The target is a sulfurtransferase from a Legionellales bacterium: MIKEISSSEAYGILQESVDAVLIDVRTKMEYEYVGHPKDSIHIALKEPPEWKTFSSFVHDVSSLLKEKFPDVGDLPSIKIFLICRSGKRSSEAALLLEADGYKYLFNVYDGFEGDKNINGHRNLINGWRFSNLPWEQN

The starting binder is a nanobody, numbered sequentially along its chain: EVQLVESGGGLVQAGGSLRLSCAASGSITDDNLLRWYRQAPGKQRELVASIYGDTYIYYVDSVKGRFTISRDNAENTLYLQMNSLKPEDTAVYYCWDDRDDVGDLEYWGQGTQVTVSS

Predicted structure:
Amino acid sequence: MIKEISSSEAYGILQESVDAVLIDVRTKMEYEYVGHPKDSIHIALKEPPEWKTFSSFVHDVSSLLKEKFPDVGDLPSIKIFLICRSGKRSSEAALLLEADGYKYLFNVYDGFEGDKNINGHRNLINGWRFSNLPWEQN
Amino acid sequence: EVQLVESGGGLVQAGGSLRLSCAASGSITDDNLLRWYRQAPGKQRELVASIYGDTYIYYVDSVKGRFTISRDNAENTLYLQMNSLKPEDTAVYYCWDDRDDVGDLEYWGQGTQVTVSS
Repeated sequence: MIKEISSSEAYGILQESVDAVLIDVRTKMEYEYVGHPKDSIHIALKEPPEWKTFSSFVHDVSSLLKEKFPDVGDLPSIKIFLICRSGKRSSEAALLLEADGYKYLFNVYDGFEGDKNINGHRNLINGWRFSNLPWEQN
Repeated sequence: EVQLVESGGGLVQAGGSLRLSCAASGSITDDNLLRWYRQAPGKQRELVASIYGDTYIYYVDSVKGRFTISRDNAENTLYLQMNSLKPEDTAVYYCWDDRDDVGDLEYWGQGTQVTVSS
């Protein structure tokens, strides 16, 4: 089952949980230059110019979980929070992981930059940065 | 380019029902992430429900069991059936359509007022 969760709620759970991870599924350029949640792990779902979901995505997540949680015997028990710009790519990522047997999936629905306002501007309605949660740029 | 127009709002007594519609000027498909949000006076806009494909359906806890999100791709319309309405459900309700958040293809409706009297 996939749950929709706000950035603020996701942060709260991530701070309290030991078997949880935040995965940013945006492009490398977005992760580095727009910025990203502090302590997030980057695994892009798709990249330009093809903009096609990488066939390796689920495998790359599984490899990350084995490396990050070597003492956890049941990888599907780990809470996986997925974030992108404003929720679409992360919902696709959640569906792929659910199909592979992961059970504790959370889509950070308001994303890193959040939704556009009437003037076409982000970071003014919702999102990780709007919520003043810890973030970095490289 | 795509316009979303909500309808079906209004004044209703507590315990009553309303069906909201969101008509899109473009095609709605299984690849659209579709949502209803609401905003009460003085509050932040909050997620109510989401639908994506056939199996991705989410409701916020406060409406679970009372509200049903659905879509009709042939009519290019998103719906929210709201039953057992409470005064706390009073808000402007907005539909939201994201066709590709990388390609800047996300759209908001202008909202429809729902007022639930006690």

All structures and effects on binding described here are predicted by a model, not measured in a laboratory.

The first mutant has histidine in place of Tyr56 and tyrosine in place of Asp101, and scores below the starting sequence. In CDR2, His56 still touches the target's Ile2 and Leu95 but loses the hydrogen bonds to Glu4 and Asn107. In CDR3, Tyr101 reaches target Lys46 and Trp51 at the expense of a salt bridge to Arg89. Either loss could explain the decline.

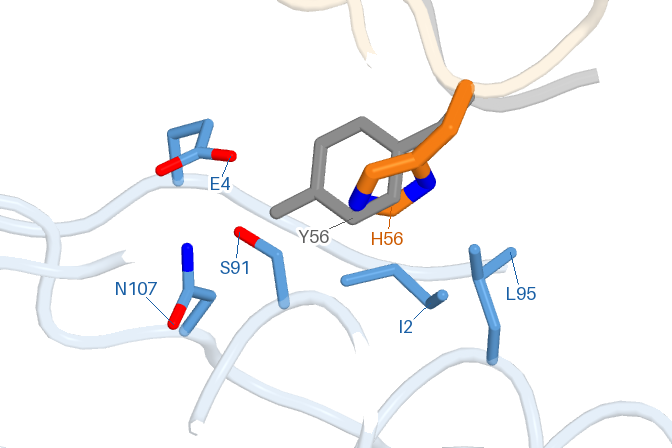
Histidine (orange) in place of Tyr56 (gray), with target Ile2, Glu4, Leu95 and Asn107 in blue. Throughout, dashed lines are the polar contacts of just the one model drawn; the description keeps to bonds found in a majority of the models.

With asparagine in place of Ser50 and tyrosine in place of Gly103, predicted binding is stronger, and this mutant becomes the parent sequence. Asn50 in CDR2 hydrogen-bonds to target Glu4 as serine did, and Tyr103 finds no lasting partner. The contacts do not explain the gain.

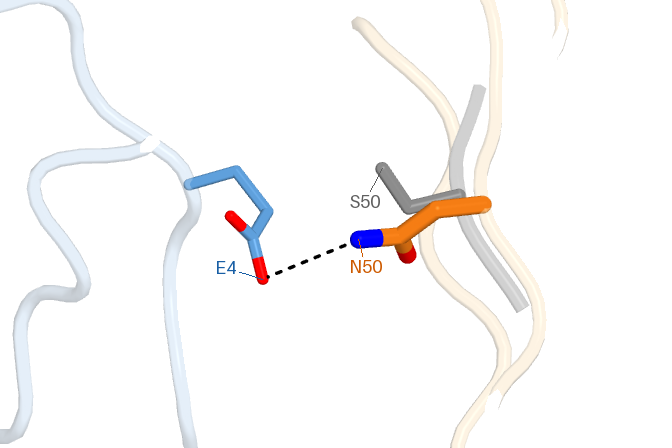
Asparagine in place of Ser50, beside target Glu4.

Phenylalanine in place of Tyr52 and glutamine in place of Glu106 leave the score about level, and neither is kept. Phe52 lies against the same target residues, Lys88, Ser91, Glu92 and Leu95, suggesting that the ring matters more than the hydroxyl. Gln106 escapes the like charge of target Asp115 and bonds to Ser86, but gives up a salt bridge to Arg122.

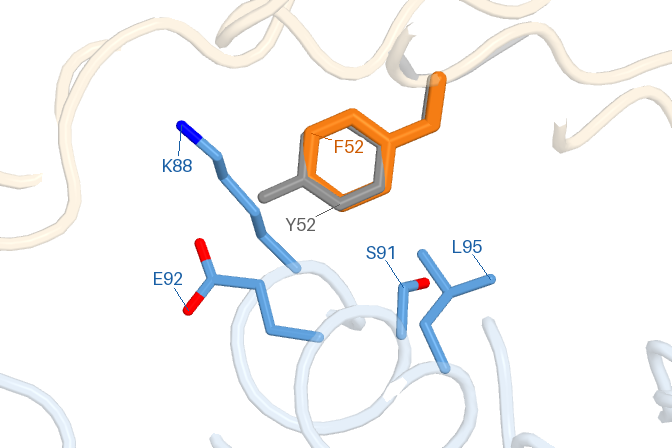
Phenylalanine in place of Tyr52, with target Lys88, Ser91, Glu92 and Leu95.

A mutant with isoleucine in place of Arg35 and leucine in place of Val102 scores far below the parent sequence. In the parent, Arg35 of CDR1 rests on target Tyr109 and hydrogen-bonds to its backbone, while Val102 touches target Trp51. An isoleucine side chain cannot donate that bond, but the mutant has no reliable modelled position, so the cause is uncertain.

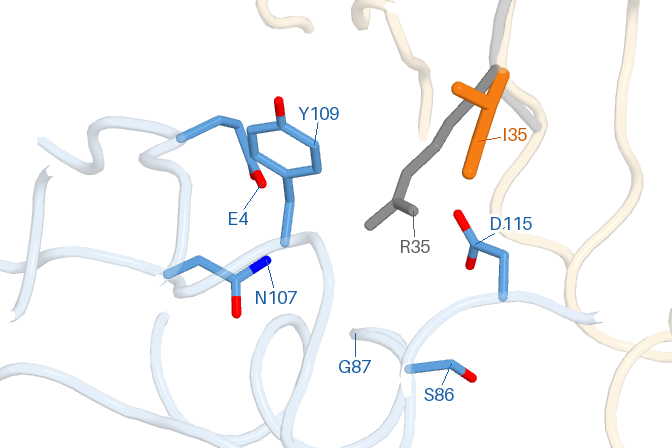
Isoleucine in place of Arg35, overlaid on the parent's pose near target Glu4 and Tyr109.

Phenylalanine in place of Arg35, paired with isoleucine in place of Val102, is far inferior by the score. Again the binder cannot be placed with confidence. Since both mutations at 102 are conservative, removing the long, charged arginine is the likelier cause, although neither mutant isolates it.

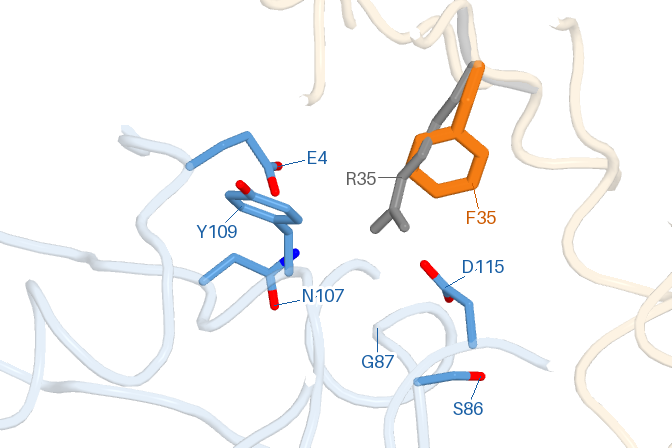
Phenylalanine in place of Arg35, overlaid on the parent's pose near target Glu4 and Tyr109.

The next mutant carries serine in place of Asp31, glycine in place of Asp98, aspartate in place of Leu105 and glutamine in place of Glu106. It scores above the parent sequence and replaces it. Where leucine had no steady partner, Asp105 forms a salt bridge with target Lys116. Gln106 hydrogen-bonds to target Ser86 and Arg122 without setting a negative charge beside Asp115. Ser31 and Gly98 engage target Lys88 less, but the binder's Asp100 now pairs with it. The acidic groups appear better distributed over this basic surface, though no single mutation can be credited.

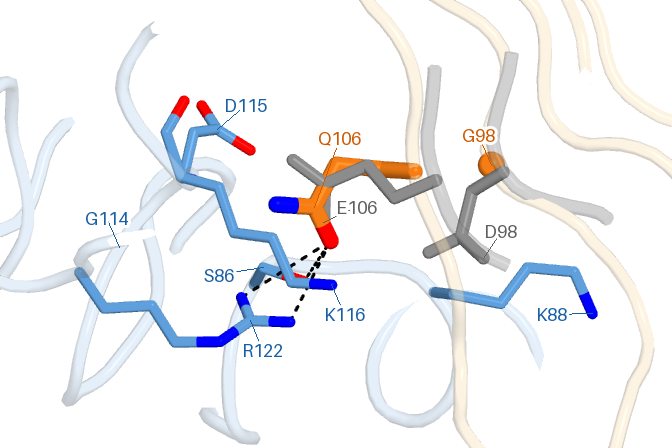
Glutamine in place of Glu106 and glycine in place of Asp98, with target Ser86, Lys88, Asp115 and Arg122.

Tryptophan in place of both Tyr56 and Asp104, lysine in place of Tyr58 and phenylalanine in place of Val102 make predicted binding much weaker. Both CDR2 tyrosines had hydrogen-bonded to target Glu4, and neither replacement does. Trp104 forfeits a salt bridge to target Arg89, while Phe102 stays on target Trp51. Added bulk seemingly fails to compensate for the lost polar contacts.

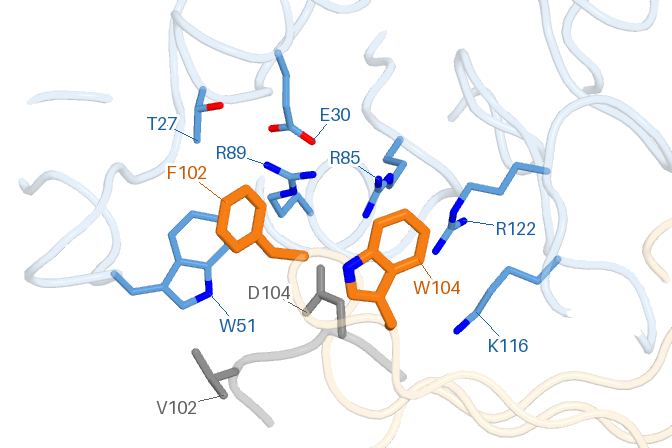
Tryptophan in place of Asp104 and phenylalanine in place of Val102 near target Trp51, Arg85 and Arg89, with the parent overlaid on the mutant's pose.

With histidine in place of Tyr52 and glutamine in place of Tyr56, the binder scores far below the parent sequence. His52 bonds to target Ser91 and touches Leu95 but no longer covers Lys88 or Glu92. Gln56 keeps the contacts with target Ile2 and Leu95, yet loses the bond to Glu4. These smaller side chains probably span the target's helix and neighbouring strand less well.

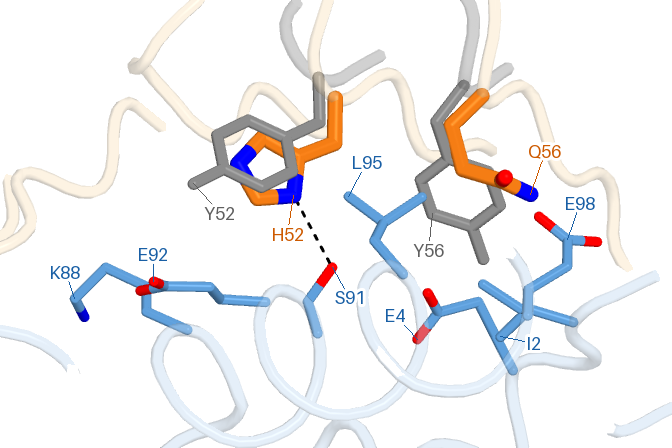
Histidine in place of Tyr52 and glutamine in place of Tyr56, with target Ile2, Glu4, Ser91 and Leu95.

Aspartate in place of Asn50, phenylalanine in place of Tyr52, glutamate in place of Asp101 and proline in place of Tyr103 together prove inferior by the score. Asp50 turns a hydrogen bond with target Glu4 into a meeting of like charges, and Pro103 loses a backbone bond to target Arg85. Both are plausible costs. Phe52 keeps its packing but not the bond to target Lys88, and Glu101 touches target Arg89.

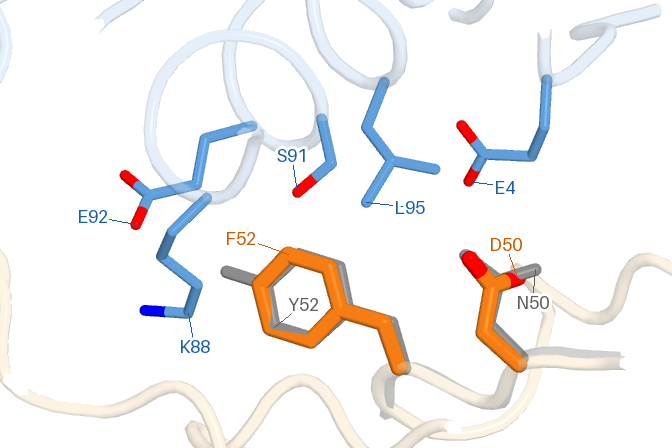
Phenylalanine in place of Tyr52 and aspartate in place of Asn50, with target Glu4, Lys88 and Leu95.

For histidine in place of Arg35, glutamate in place of both Tyr52 and Tyr56, and valine in place of Trp96, predicted binding is far weaker. No dependable pose emerges. Judging from the parent, the glutamates would face the target's acidic Glu92 and Glu4, while the hydrogen bonds to target Tyr109 and Asp115 from positions 35 and 96 would be at risk.

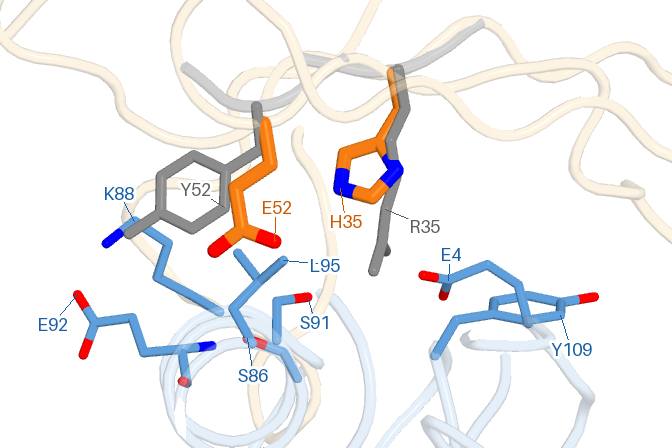
Glutamate in place of Tyr52 and histidine in place of Arg35, overlaid on the parent's pose near target Glu4, Glu92 and Tyr109.

A mutant with asparagine in place of Leu33 and histidine in place of Val102 scores far below the parent sequence. Leu33 of CDR1 lay against target Lys88, whereas Asn33 only grazes Ser91, and the binder's Ser31 bond and Tyr52 packing at that lysine also disappear. His102 still meets target Trp51. This suggests that the lysine's hydrocarbon stem needs a nonpolar neighbour.

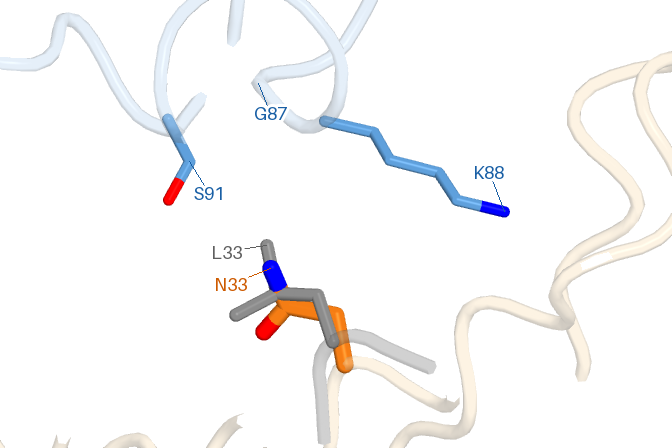
Asparagine in place of Leu33, with target Gly87, Lys88 and Ser91.

Aspartate in place of Asn50, histidine in place of Tyr52, glutamate in place of Asp100 and asparagine in place of Asp104 give weaker predicted binding. Asp50 again confronts target Glu4, His52 is left with a bond to target Ser91, and neutral Asn104 loses the salt bridge to target Arg89. Glu100 preserves the pairing with target Lys88. The whole binder shifts, which makes individual effects hard to separate.

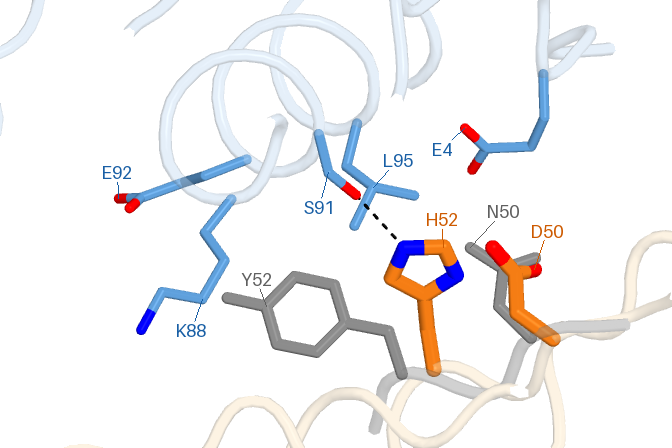
Histidine in place of Tyr52 and aspartate in place of Asn50, with target Glu4, Lys88 and Ser91.

With glutamate in place of Ser31 and isoleucine in place of Val102, the mutant is superior by the score and becomes the parent sequence. Glu31 keeps the backbone bond to target Lys88. Ile102 stays on target Trp51 and adds a backbone bond to Arg85. Nearby CDR3 contacts rearrange, with Asp100 bonding to target Trp51 and Asp104 pairing with target Lys116, so the gain may reflect a better seated loop. Tolerance of Ile102 also points to the loss of Arg35 as the earlier problem.

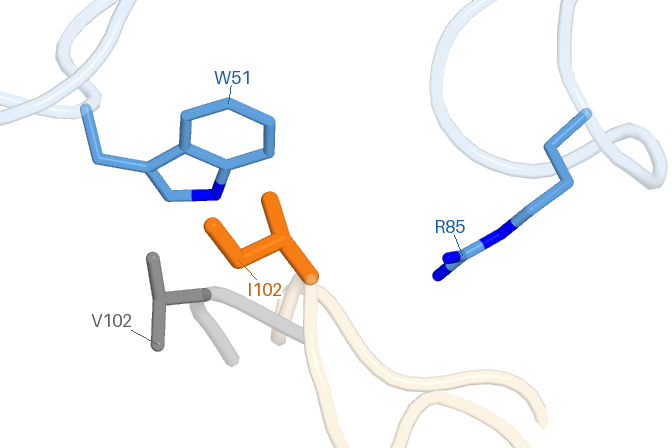
Isoleucine in place of Val102, with target Trp51 and Arg85.

Valine in place of Asp101 and glutamate in place of Gln106 bring the score below that of the parent sequence. Position 101 has little target contact either way. Glu106 recovers the salt bridge to target Arg122, but loses hydrogen bonds to Ser86 and Asp115 and sits near the latter's negative charge. The binder's Asp105 also loses its links to target Arg85 and Ser86. A neutral amide seems the better fit in this setting.

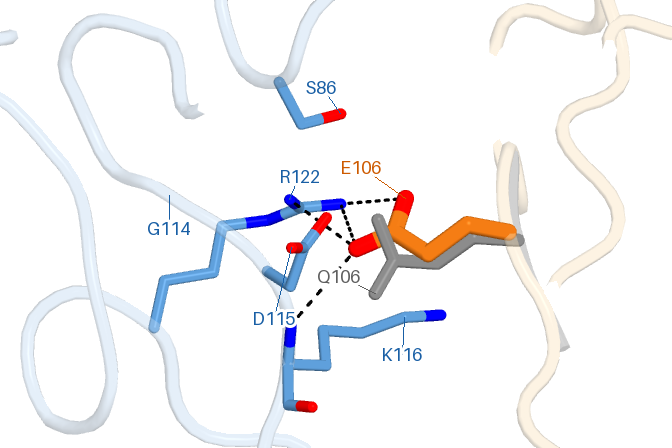
Glutamate in place of Gln106, with target Ser86, Asp115, Lys116 and Arg122.

Given asparagine in place of Tyr56 and tyrosine in place of Ile102, predicted binding is weaker. The short Asn56 touches target Leu95 but reaches neither Ile2 nor Glu4. Tyr102 extends over target Pro48 as well as Trp51, while losing the backbone bond to Arg85. The result fits a preference for Tyr56, although that residue is never mutated alone.

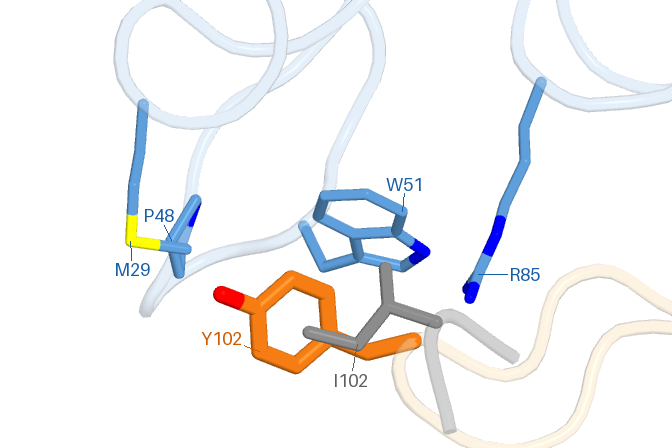
Tyrosine in place of Ile102, with target Pro48, Trp51 and Arg85.

A mutant combining asparagine in place of Leu33, isoleucine in place of Tyr52, arginine in place of Tyr58 and glutamate in place of Gly98 is inferior by the score. Asn33 and Ile52 merely brush target Lys88, against which their predecessors packed. Arg58 moves a hydrogen bond from the backbone of target Glu4 to that of Ile2, and Glu98 gains one to target Ser86. These apparently do not offset the looser hold on the helix.

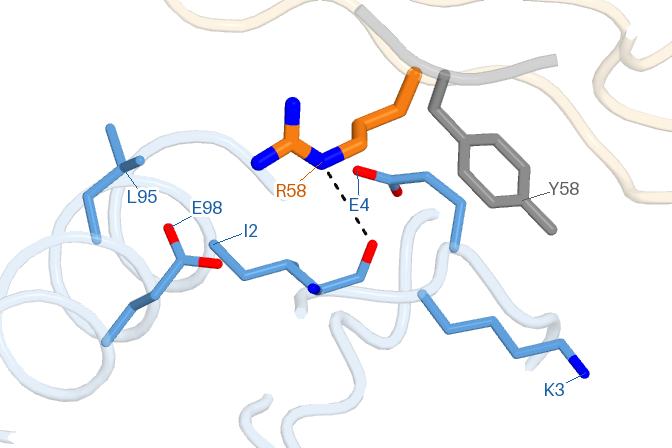
Arginine in place of Tyr58, with target Ile2, Lys3 and Glu4.

Serine in place of Asn50 and leucine in place of Asp105 restore two starting residues, and the mutant scores below the parent sequence. Ser50 contacts target Glu4 much as asparagine does. Leu105, however, loses the salt bridges to target Arg85 and Arg122 and the hydrogen bond to Ser86, making the missing carboxylate the likelier cause.

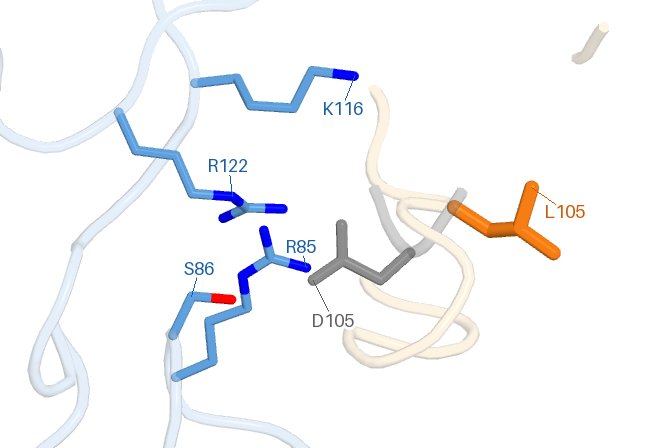
Leucine in place of Asp105, with target Arg85, Ser86, Lys116 and Arg122.

The best design carries Glu31, Asn50, Gly98, Ile102, Tyr103, Asp105 and Gln106. It scores far above the starting nanobody and has a confidently predicted interface. Its sequence is: EVQLVESGGGLVQAGGSLRLSCAASGSITDENLLRWYRQAPGKQRELVANIYGDTYIYYVDSVKGRFTISRDNAENTLYLQMNSLKPEDTAVYYCWDGRDDIYDDQYWGQGTQVTVSS

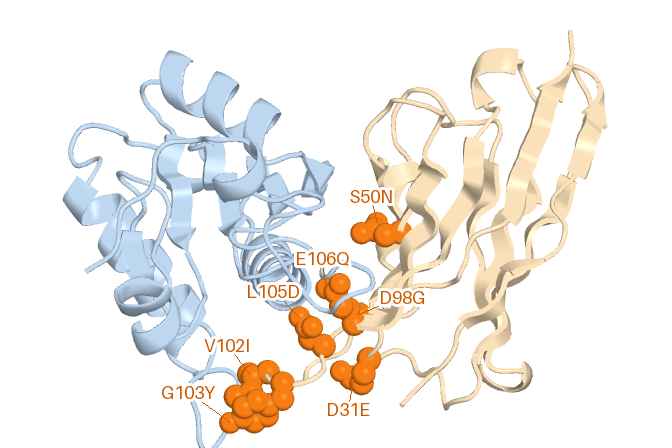
The final complex, with the target in pale blue, the binder in pale orange and side chains that differ from the start as orange spheres.

Although mutations made in groups allow only inferences about single positions, the predictions favor a binder that covers the target's Lys88 to Leu95 helix with Leu33 and a tyrosine or phenylalanine ring at 52. They favor Tyr56, Tyr58 and a neutral hydrogen-bonding residue at 50 around target Glu4, and Arg35 against the backbone of target Tyr109. In CDR3, they favor isoleucine at 102 on target Trp51, aspartates at 104 and 105 for the target's basic Arg85, Lys116 and Arg122, and glutamine at 106 beside target Asp115. They argue against replacing Arg35, shrinking the CDR2 aromatics, making position 33 polar, or adding negative charge next to target Glu4 or Asp115.